# Editing a helical minibinder against YybR

A tryptophan on a helix of YybR, a putative bacterial HTH-type transcriptional regulator, is the landmark of this site. Both helices of the starting 76-residue minibinder rest against it.

Target sequence: MTATEPARAAQPTVIDPSLLGEGCPTRRLLRLVGDKWTPIVLYCLSAGECRFGELHRLIPDISKKVLTQVLRKLEADGLVLRTINAGNVPTTTYRLTEAGHRLHEPVAMLCRWAEQNADVLAGYEPR

Starting binder: SKEEIISKLMTNEFEKAVVRAIKVEAARVRMEQAGKLSEEKKKEFDKQTDEFMKSLNEREKALDELGEELEKELKQ

A model of the two together, with the target as the first chain:
């Protein structure tokens, strides 16, 4: 029985921000599956819909310009849905589509493995 | 609709490519880190990486099966 594992596999799981920091082995490995930021944005949105500012706080290394570009691309590819919520002050939120959820799954598997083996991966340099 | 099925097939193929890329890189990590670990540490790392690879293989197989089902549906 593992009493010390705070991260829960059940949805929605809040992402541990330390997994996304600069120099993190998980982040270095995620570059290998495509665009540098796309898998990370998908992972952040897997926990639930976010406003732009919330996403930026979860990924502090990304510039606002690049985050905008990534979100526009993901929306165009059908992986993310942007919603303007009507009300006294309109708000814009982002969430994963069904396709987006499916693509986030292998990233989540990679993050768990990398966390389990962070000491081994600390010296690893992806090509 | 056929459009929905085609979209699901494209997403399925992209996810398989991601899984395969992760498998390739995990194998490279194992090869490059093997000489840097004590025998005890290597044993634990290999065990965890074997379990990881098994999970990736199982997911890839499930995606292959889903793709076959979607292709049959597309022909109807």
């Amino acid at each position: 029985m593992t009493a010390t594992e705070p991260a829960r596999a059940a949805q929605p799981t809040v992402i541990d921000p330390s997994l996304l920091g600069e120099g993190c082995p998980t982040r270095r490995l995620l570059r290998l599956v495509g665009d540098k930021w796309t898998p990370i944005v998908l992972y952040c949105l897997s926990a639930g819909e976010c406003r732009f500012g919330e996403l930026h706080r979860l990924i502090p290394d990304i510039s606002k310009k690049v985050l905008t570009q990534v979100l526009r691309k993901l929306e165009a590819d059908g992986l993310v849905l942007r919603t303007i919520n009507a009300g006294n002050v309109p708000t814009t939120t982002y969430r994963l589509t069904e396709a987006g959820h499916r693509l986030h799954e292998p990233v989540a598997m990679l993050c768990r493995w990398a966390e389990q083996n962070a000491d081994v991966l600390a010296g690893y340099e992806p090509r | 609709s056929k459009e929905e099925i085609i979209s699901k097939l494209m997403t399925n193929e992209f996810e398989k490519a991601v899984v395969r890329a992760i498998k390739v890189e995990a194998a490279r990590v194992r090869m490059e880190q093997a000489g840097k670990l004590s025998e005890e540490k290597k044993k634990e790392f290999d065990k965890q990486t074997d379990e990881f690879m098994k999970s990736l293989n199982e997911r890839e197989k499930a995606l292959d099966e889903l793709g076959e089902e979607l292709e049959k549906e597309l022909k109807q």

That tryptophan is the target's Trp113. Each step edits the running best binder, and the residues it is said to contact always belong to the target. All structures, and all gains, losses and ties in binding, are computed estimates rather than measurements.

## Step 1: Arg28 to Tyr

The Arg28 to Tyr edit seems to do nothing for predicted binding and is not kept. On the binder's first helix, arginine hydrogen-bonds to target Tyr124 but lies near the similarly charged Arg127. Tyrosine only grazes Leu20 and Tyr124 in a shifted pose, so lost contact may offset relieved repulsion.

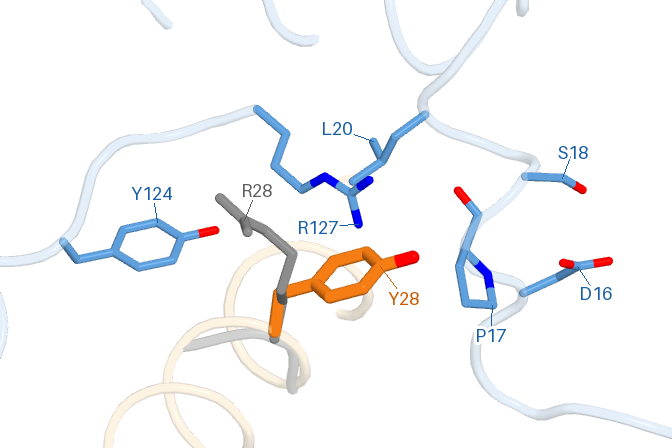
Arg28 to Tyr near target Leu20, Tyr124 and Arg127, with the old side chain gray, the new one orange and target residues blue. Dashes in these pictures mark polar contacts in a single prediction; the text goes by what most predictions agree on, which may be fewer bonds.

## Step 2: Ile22 to Met

Swap in Met for Ile22 and the binder is predicted to bind much like the running best, so Ile22 stays. As the pose shifts, methionine keeps target Pro106 and Leu110 and trades Val33 for Leu29 and Val107. This hydrophobic patch appears to accept either side chain.

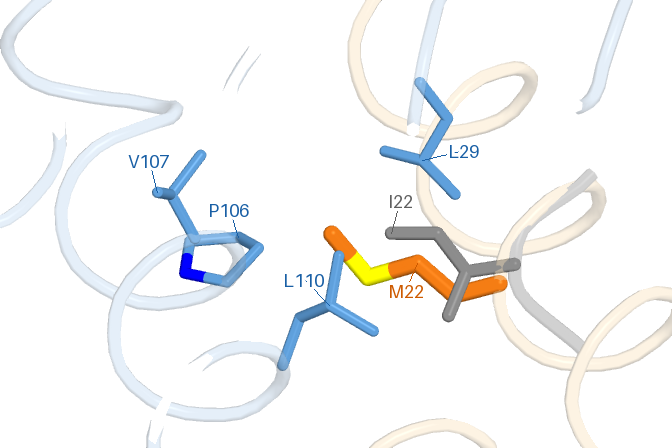
Ile22 to Met among target Leu29, Pro106, Val107 and Leu110.

## Step 3: Arg28 to Asn, Val29 to Met, Thr49 to Trp, Ser55 to Lys

These edits versus the running best: weaker in prediction, and dropped. Asn28 loses the hydrogen bond to target Tyr124, and Trp49, on the second helix, loses the one to Trp113. Met29 adds Pro25 to valine's partners, while Lys55 remains peripheral. The lost bonds may outweigh the added packing.

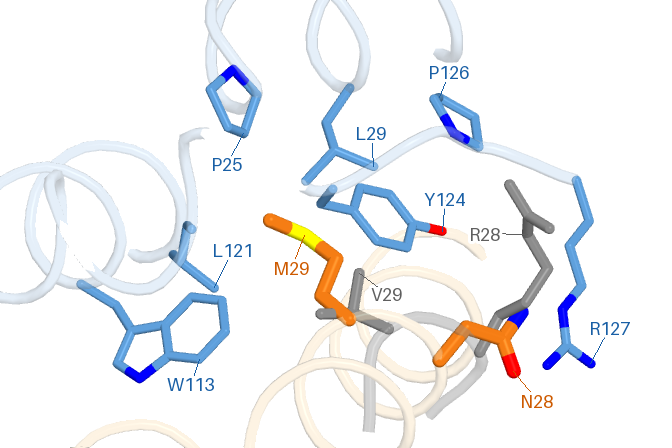
Val29 to Met and Arg28 to Asn near target Pro25, Trp113, Leu121 and Tyr124.

## Step 4: Gln33 to Met

Set against the running best, the Gln33 to Met variant is judged equivalent in modelled binding. Methionine reaches beyond target Val120 to Gly123 and Tyr124, but the binder's Arg28 loses its hydrogen bond to Tyr124. The effects may cancel, and Gln33 stays.

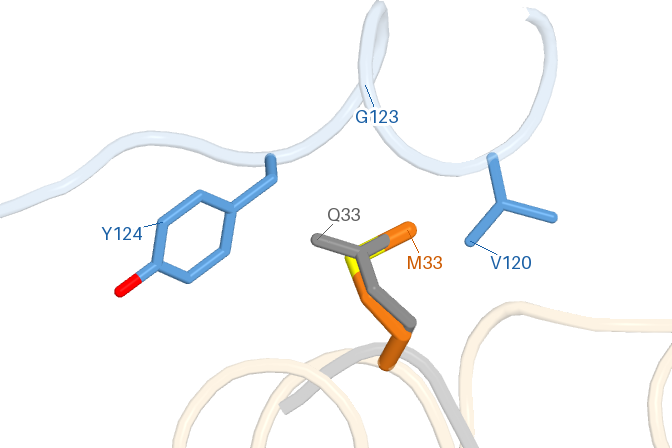
Gln33 to Met beside target Val120, Gly123 and Tyr124.

## Step 5: Arg28 to Val, Val29 to Tyr, Thr49 to Val

This combination seems to hurt predicted binding badly and is discarded. No reliable complex emerges, leaving only the old contacts to reason from. Valines cannot reproduce the hydrogen bonds to target Tyr124 and Trp113, and tyrosine may overfill Val29's space between Trp113, Leu121 and Tyr124.

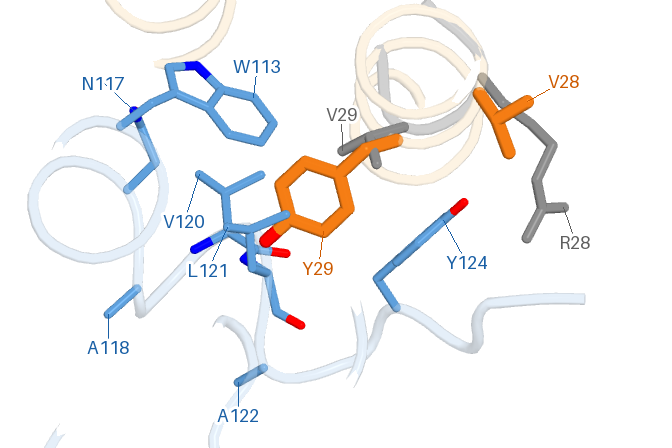
Arg28 to Val and Val29 to Tyr, overlaid on the earlier pose near target Trp113, Leu121 and Tyr124.

## Step 6: Arg28 to Leu, Val29 to Asn, Gln33 to Arg

Make these edits and the binder ends up far weaker in prediction, so none is kept. Its placement is uncertain. Polar asparagine may suit Val29's hydrophobic surroundings poorly, leucine cannot hydrogen-bond to target Tyr124, and arginine brings charge where glutamine lay against Val120.

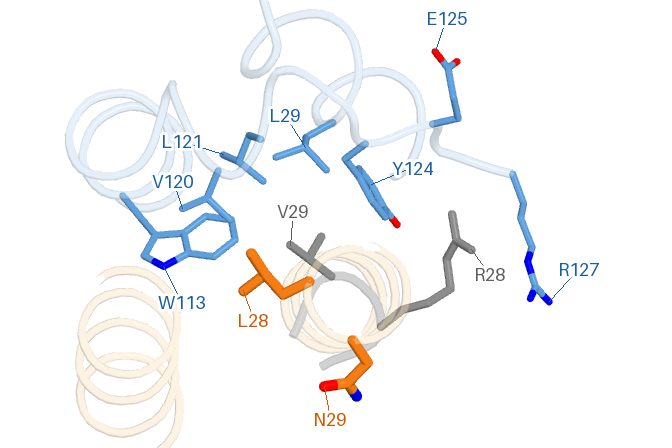
Val29 to Asn and Arg28 to Leu, overlaid on the earlier pose near target Trp113, Leu121 and Tyr124.

## Step 7: Phe14 to Ile, Ala21 to Pro, Glu25 to Arg, Phe52 to Pro

This set versus the running best: far weaker predicted binding, with no dependable pose, and it is dropped. Proline lacks a backbone NH and could disrupt both binder helices. The edits also remove Phe52's ring from target Met109, Leu110 and Trp113, Phe14's from Leu103, and Glu25's carboxylate from Tyr124.

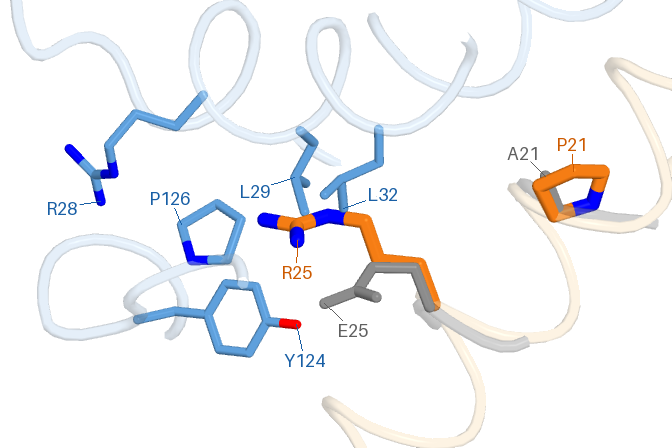
Glu25 to Arg and Ala21 to Pro, overlaid on the earlier pose near target Leu32 and Tyr124.

## Step 8: Asn12 to Trp, Ala21 to Leu, Phe45 to His, Phe52 to Met

Compared with the running best, this variant's computed binding is judged far worse, and it is set aside. Its contacts cannot be trusted. Replacing the phenylalanines flanking target Trp113 may loosen packing, though losing Asn12's hydrogen bond to Arg102 or enlarging Ala21 could also matter.

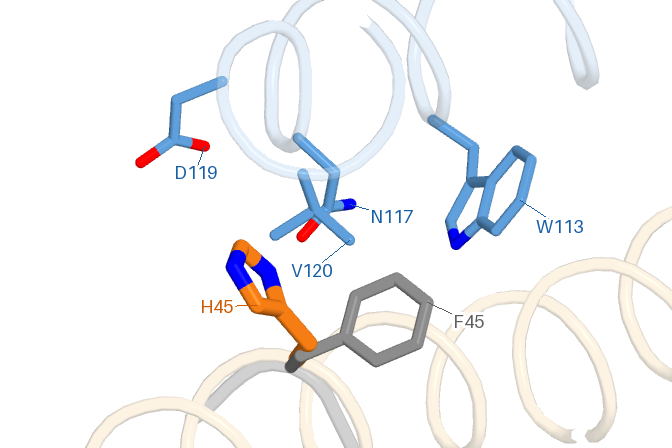
Phe45 to His, overlaid on the earlier pose near target Trp113, Asn117 and Val120.

## Step 9: Glu15 to Arg, Glu32 to Tyr, Thr49 to Ser

These edits seem to hurt modelled binding severely, yield no credible pose and are not kept. Glu15 forms a salt bridge with target Arg102, so reversing its charge may create repulsion. The edits beside target Tyr124 and Trp113 could share the blame.

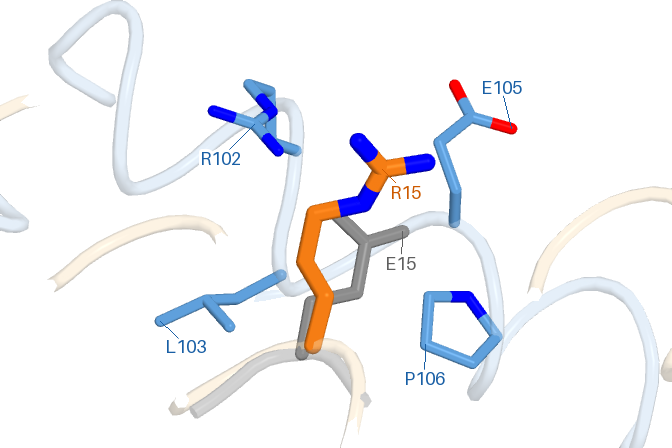
Glu15 to Arg, overlaid on the earlier pose near target Arg102, Leu103 and Pro106.

## Step 10: Thr49 to Phe

Swap in Phe for Thr49 and the binder ends up stronger in prediction, becoming the running best. Threonine packs against target Trp113 and hydrogen-bonds to it, whereas phenylalanine hardly reaches it. These contacts do not explain the gain.

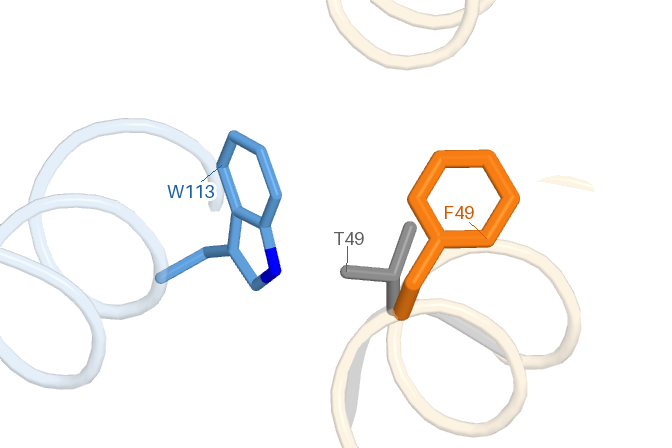
Thr49 to Phe beside target Trp113.

## Step 11: Phe14 to Tyr, Ala21 to Asp, Glu32 to Gln, Phe49 to Thr

These edits versus the running best: far stronger predicted binding, and all are carried forward. In the Phe49 design, Phe14 sits in a hydrophobic cluster including target Leu19, Leu79 and Leu103, while Ala21 meets Thr26, Leu29 and Leu30.

Now the pose shifts. Tyr14 lies against target Gly34, Thr38 and Leu103 and hydrogen-bonds to the backbone of Asp35. Asp21 touches Val33 and bonds to the backbone of Gly34. Gln32, where glutamate only brushed Tyr124, packs there and bonds to the backbone of Glu125. Restored Thr49 regains its bond to Trp113. Loops often leave backbone groups free for polar partners, which may explain the gain, but no edit is isolated.

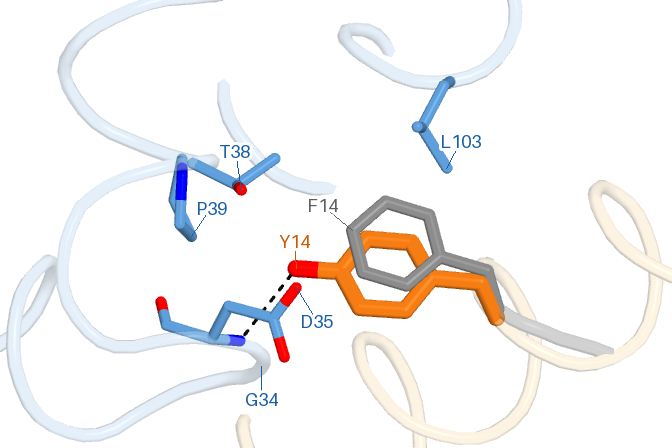
Phe14 to Tyr near target Gly34, Asp35, Thr38 and Leu103.

## Step 12: Tyr14 to Phe, Asp21 to Ala, Gln32 to Glu, Arg59 to Tyr

Weighed against the running best, this variant's predicted binding is judged far worse, and it is dropped. No convincing complex results. Undoing the side chains that bond to the target's loops is a plausible cause, but Arg59's salt bridge to target Glu105 goes too.

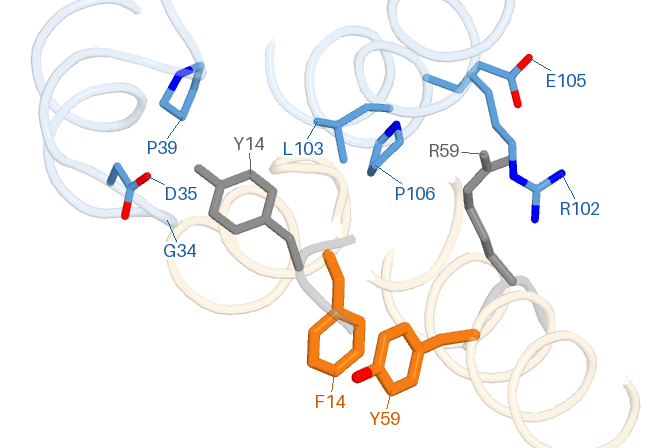
Tyr14 to Phe and Arg59 to Tyr, overlaid on the earlier pose near target Asp35, Arg102 and Glu105.

## Step 13: Tyr14 to Leu, Val29 to Ala, Gln48 to Asn, Arg59 to Met

This combination seems to hurt computed binding and is not kept. Leu14 finds no stable partner, Ala29 loses target Trp113 and Leu121, and the binder's Asp21 releases Val33 and Gly34. Asn48 bonds to Gln116 as well as Asn117, and Met59 lies along Glu105, Pro106 and Met109, apparently without compensating.

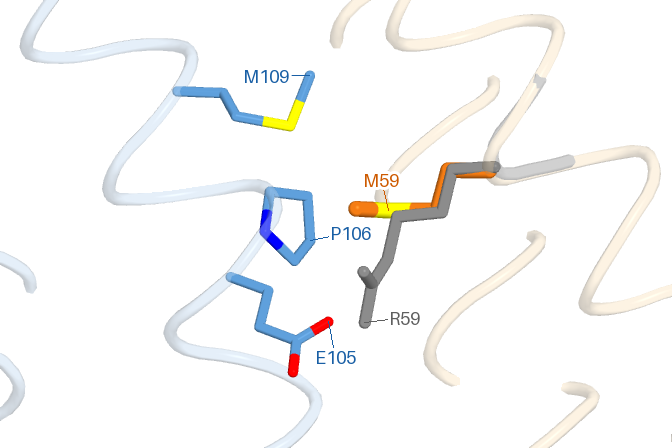
Arg59 to Met beside target Glu105, Pro106 and Met109.

## Step 14: Tyr14 to Trp, Gln33 to Lys, Phe45 to Lys

Introduce these edits and the binder is expected to be far weaker, so the running best stands. The pose is unresolved. Tryptophan lacks the hydroxyl that suits target Asp35, and the lysines would put charge near Val120 while removing an aromatic neighbor of Trp113.

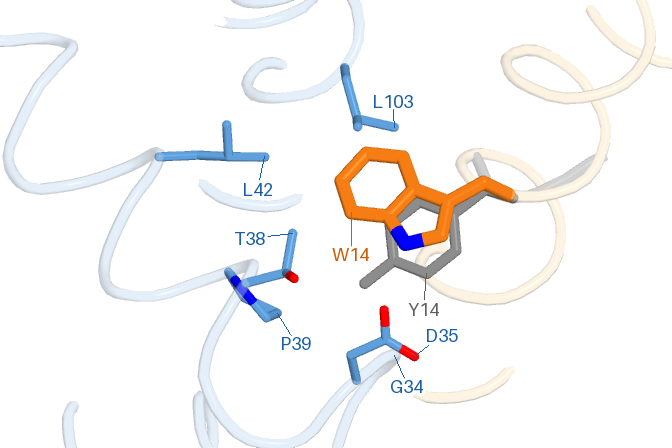
Tyr14 to Trp, overlaid on the earlier pose near target Gly34, Asp35 and Thr38.

## Step 15: Glu25 to Asn

Glu25 to Asn versus the running best: weaker in the model, so glutamate stays. The shorter asparagine still touches target Leu32 but hydrogen-bonds to its backbone instead of to Tyr124, and the binder's Tyr14 loses Gly34. Glutamate's reach and charge probably suit Tyr124 better.

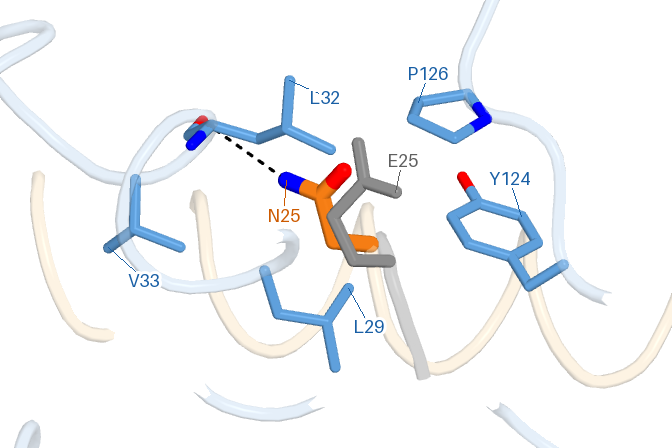
Glu25 to Asn near target Leu32, Val33 and Tyr124.

## Step 16: Leu56 to Val

Against the running best, the Leu56 to Val variant's predicted binding is judged worse, and leucine stays. Both side chains touch target Met109 from the second helix, so the contacts offer no explanation. Valine's shorter reach or lower helix propensity might be responsible.

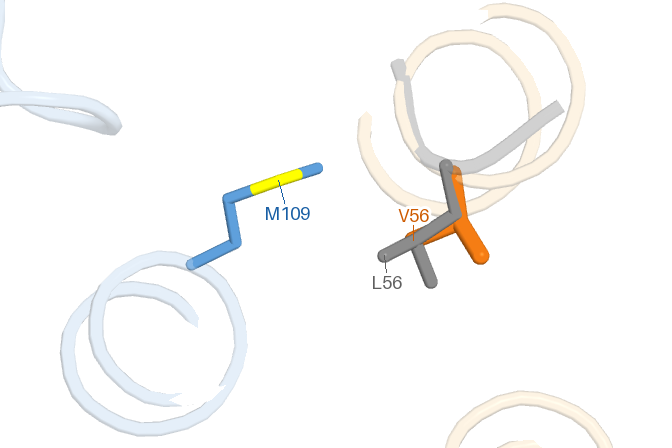
Leu56 to Val beside target Met109.

## Step 17: Ser7 to Arg, Thr11 to Trp, Arg59 to Ile

These edits seem to help predicted binding and are carried forward. Early in the first helix, Ser7 and Thr11 scarcely reach the target. Arg7 now rests on Asp77, while Trp11 spreads over Lys73, Leu74, Asp77, Leu79 and Leu103 and hydrogen-bonds to Asp77. An indole offers both a broad nonpolar face and an NH donor, which plausibly suits this mixed patch.

Ile59 gives up the salt bridge to target Glu105 and the bond to Arg102's backbone, but escapes Arg102's positive charge and meets Met109. The credit cannot be divided among the edits.

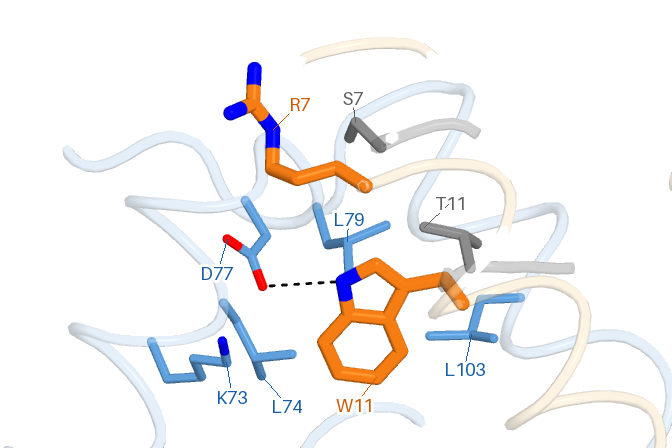
Thr11 to Trp and Ser7 to Arg near target Lys73, Leu74, Asp77, Leu79 and Leu103.

## Step 18: Glu15 to Asp

Swap in Asp for Glu15 and the binder ends up far weaker in prediction, so glutamate stays. Glu15 lies against target Leu103 and Pro106. Aspartate loses Pro106 and gains a salt bridge to Arg102, but the pose shifts: binder Arg7 leaves Asp77, and Trp11 loses Leu74 and its bond to Asp77. The shorter side chain may draw the helix out of position.

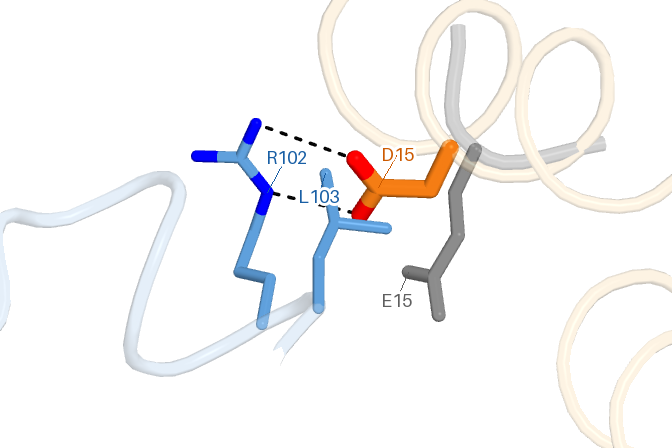
Glu15 to Asp beside target Arg102 and Leu103.

## Step 19: Asp21 to Arg, Leu37 to Met, Lys41 to Met, Phe45 to Asp

This set versus the running best: far weaker computed binding, without a trustworthy pose, and it is discarded. Likely costs include Asp21's bond to target Gly34, Lys41's salt bridge to Asp119 and Phe45's packing against Trp113. The effect of Met37, in the binder's loop near target Val120, is unknown.

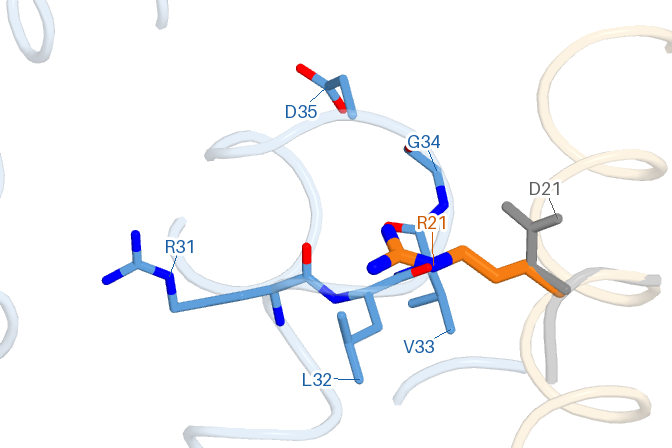
Asp21 to Arg, overlaid on the earlier pose near target Val33, Gly34 and Asp35.

## The final design and what this target wants

The overall best comes from step 17 and is predicted to bind far better than the start, with a confidently modelled interface. It carries Ser7 to Arg, Thr11 to Trp, Phe14 to Tyr, Ala21 to Asp, Glu32 to Gln and Arg59 to Ile.

Final binder: SKEEIIRKLMWNEYEKAVVRDIKVEAARVRMQQAGKLSEEKKKEFDKQTDEFMKSLNEIEKALDELGEELEKELKQ

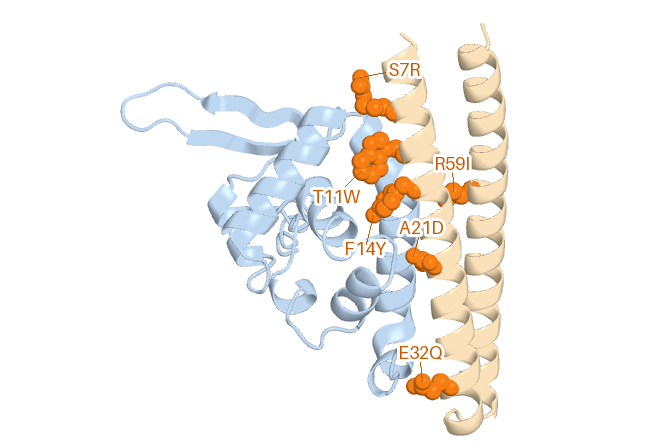
The final complex, with the target pale blue, the binder pale orange and side chains that differ from the start as orange spheres.

The predictions favor a hydrophobic core, with binder Val29, Phe45 and Phe52 around target Trp113, Ile or Met at binder position 22, and Leu56 and Ile59 against target Met109. Around it, they favor polar side chains that reach the target's loops: Tyr14 to Asp35, Asp21 to Gly34, Glu25 to Tyr124 and Gln32 to Glu125. They also favor long or broad side chains, Arg7 and Trp11, near target Asp77. Many of these preferences rest on grouped edits.

The clearest things to avoid are the shorter replacements for binder Glu15, Glu25 and Leu56, each of which alone weakens predicted binding. Grouped edits also caution against helical prolines, polar or charged replacements for Phe45, and changes to Val29. A new hydrogen bond or salt bridge is no guarantee of a predicted gain when existing contacts are lost with it.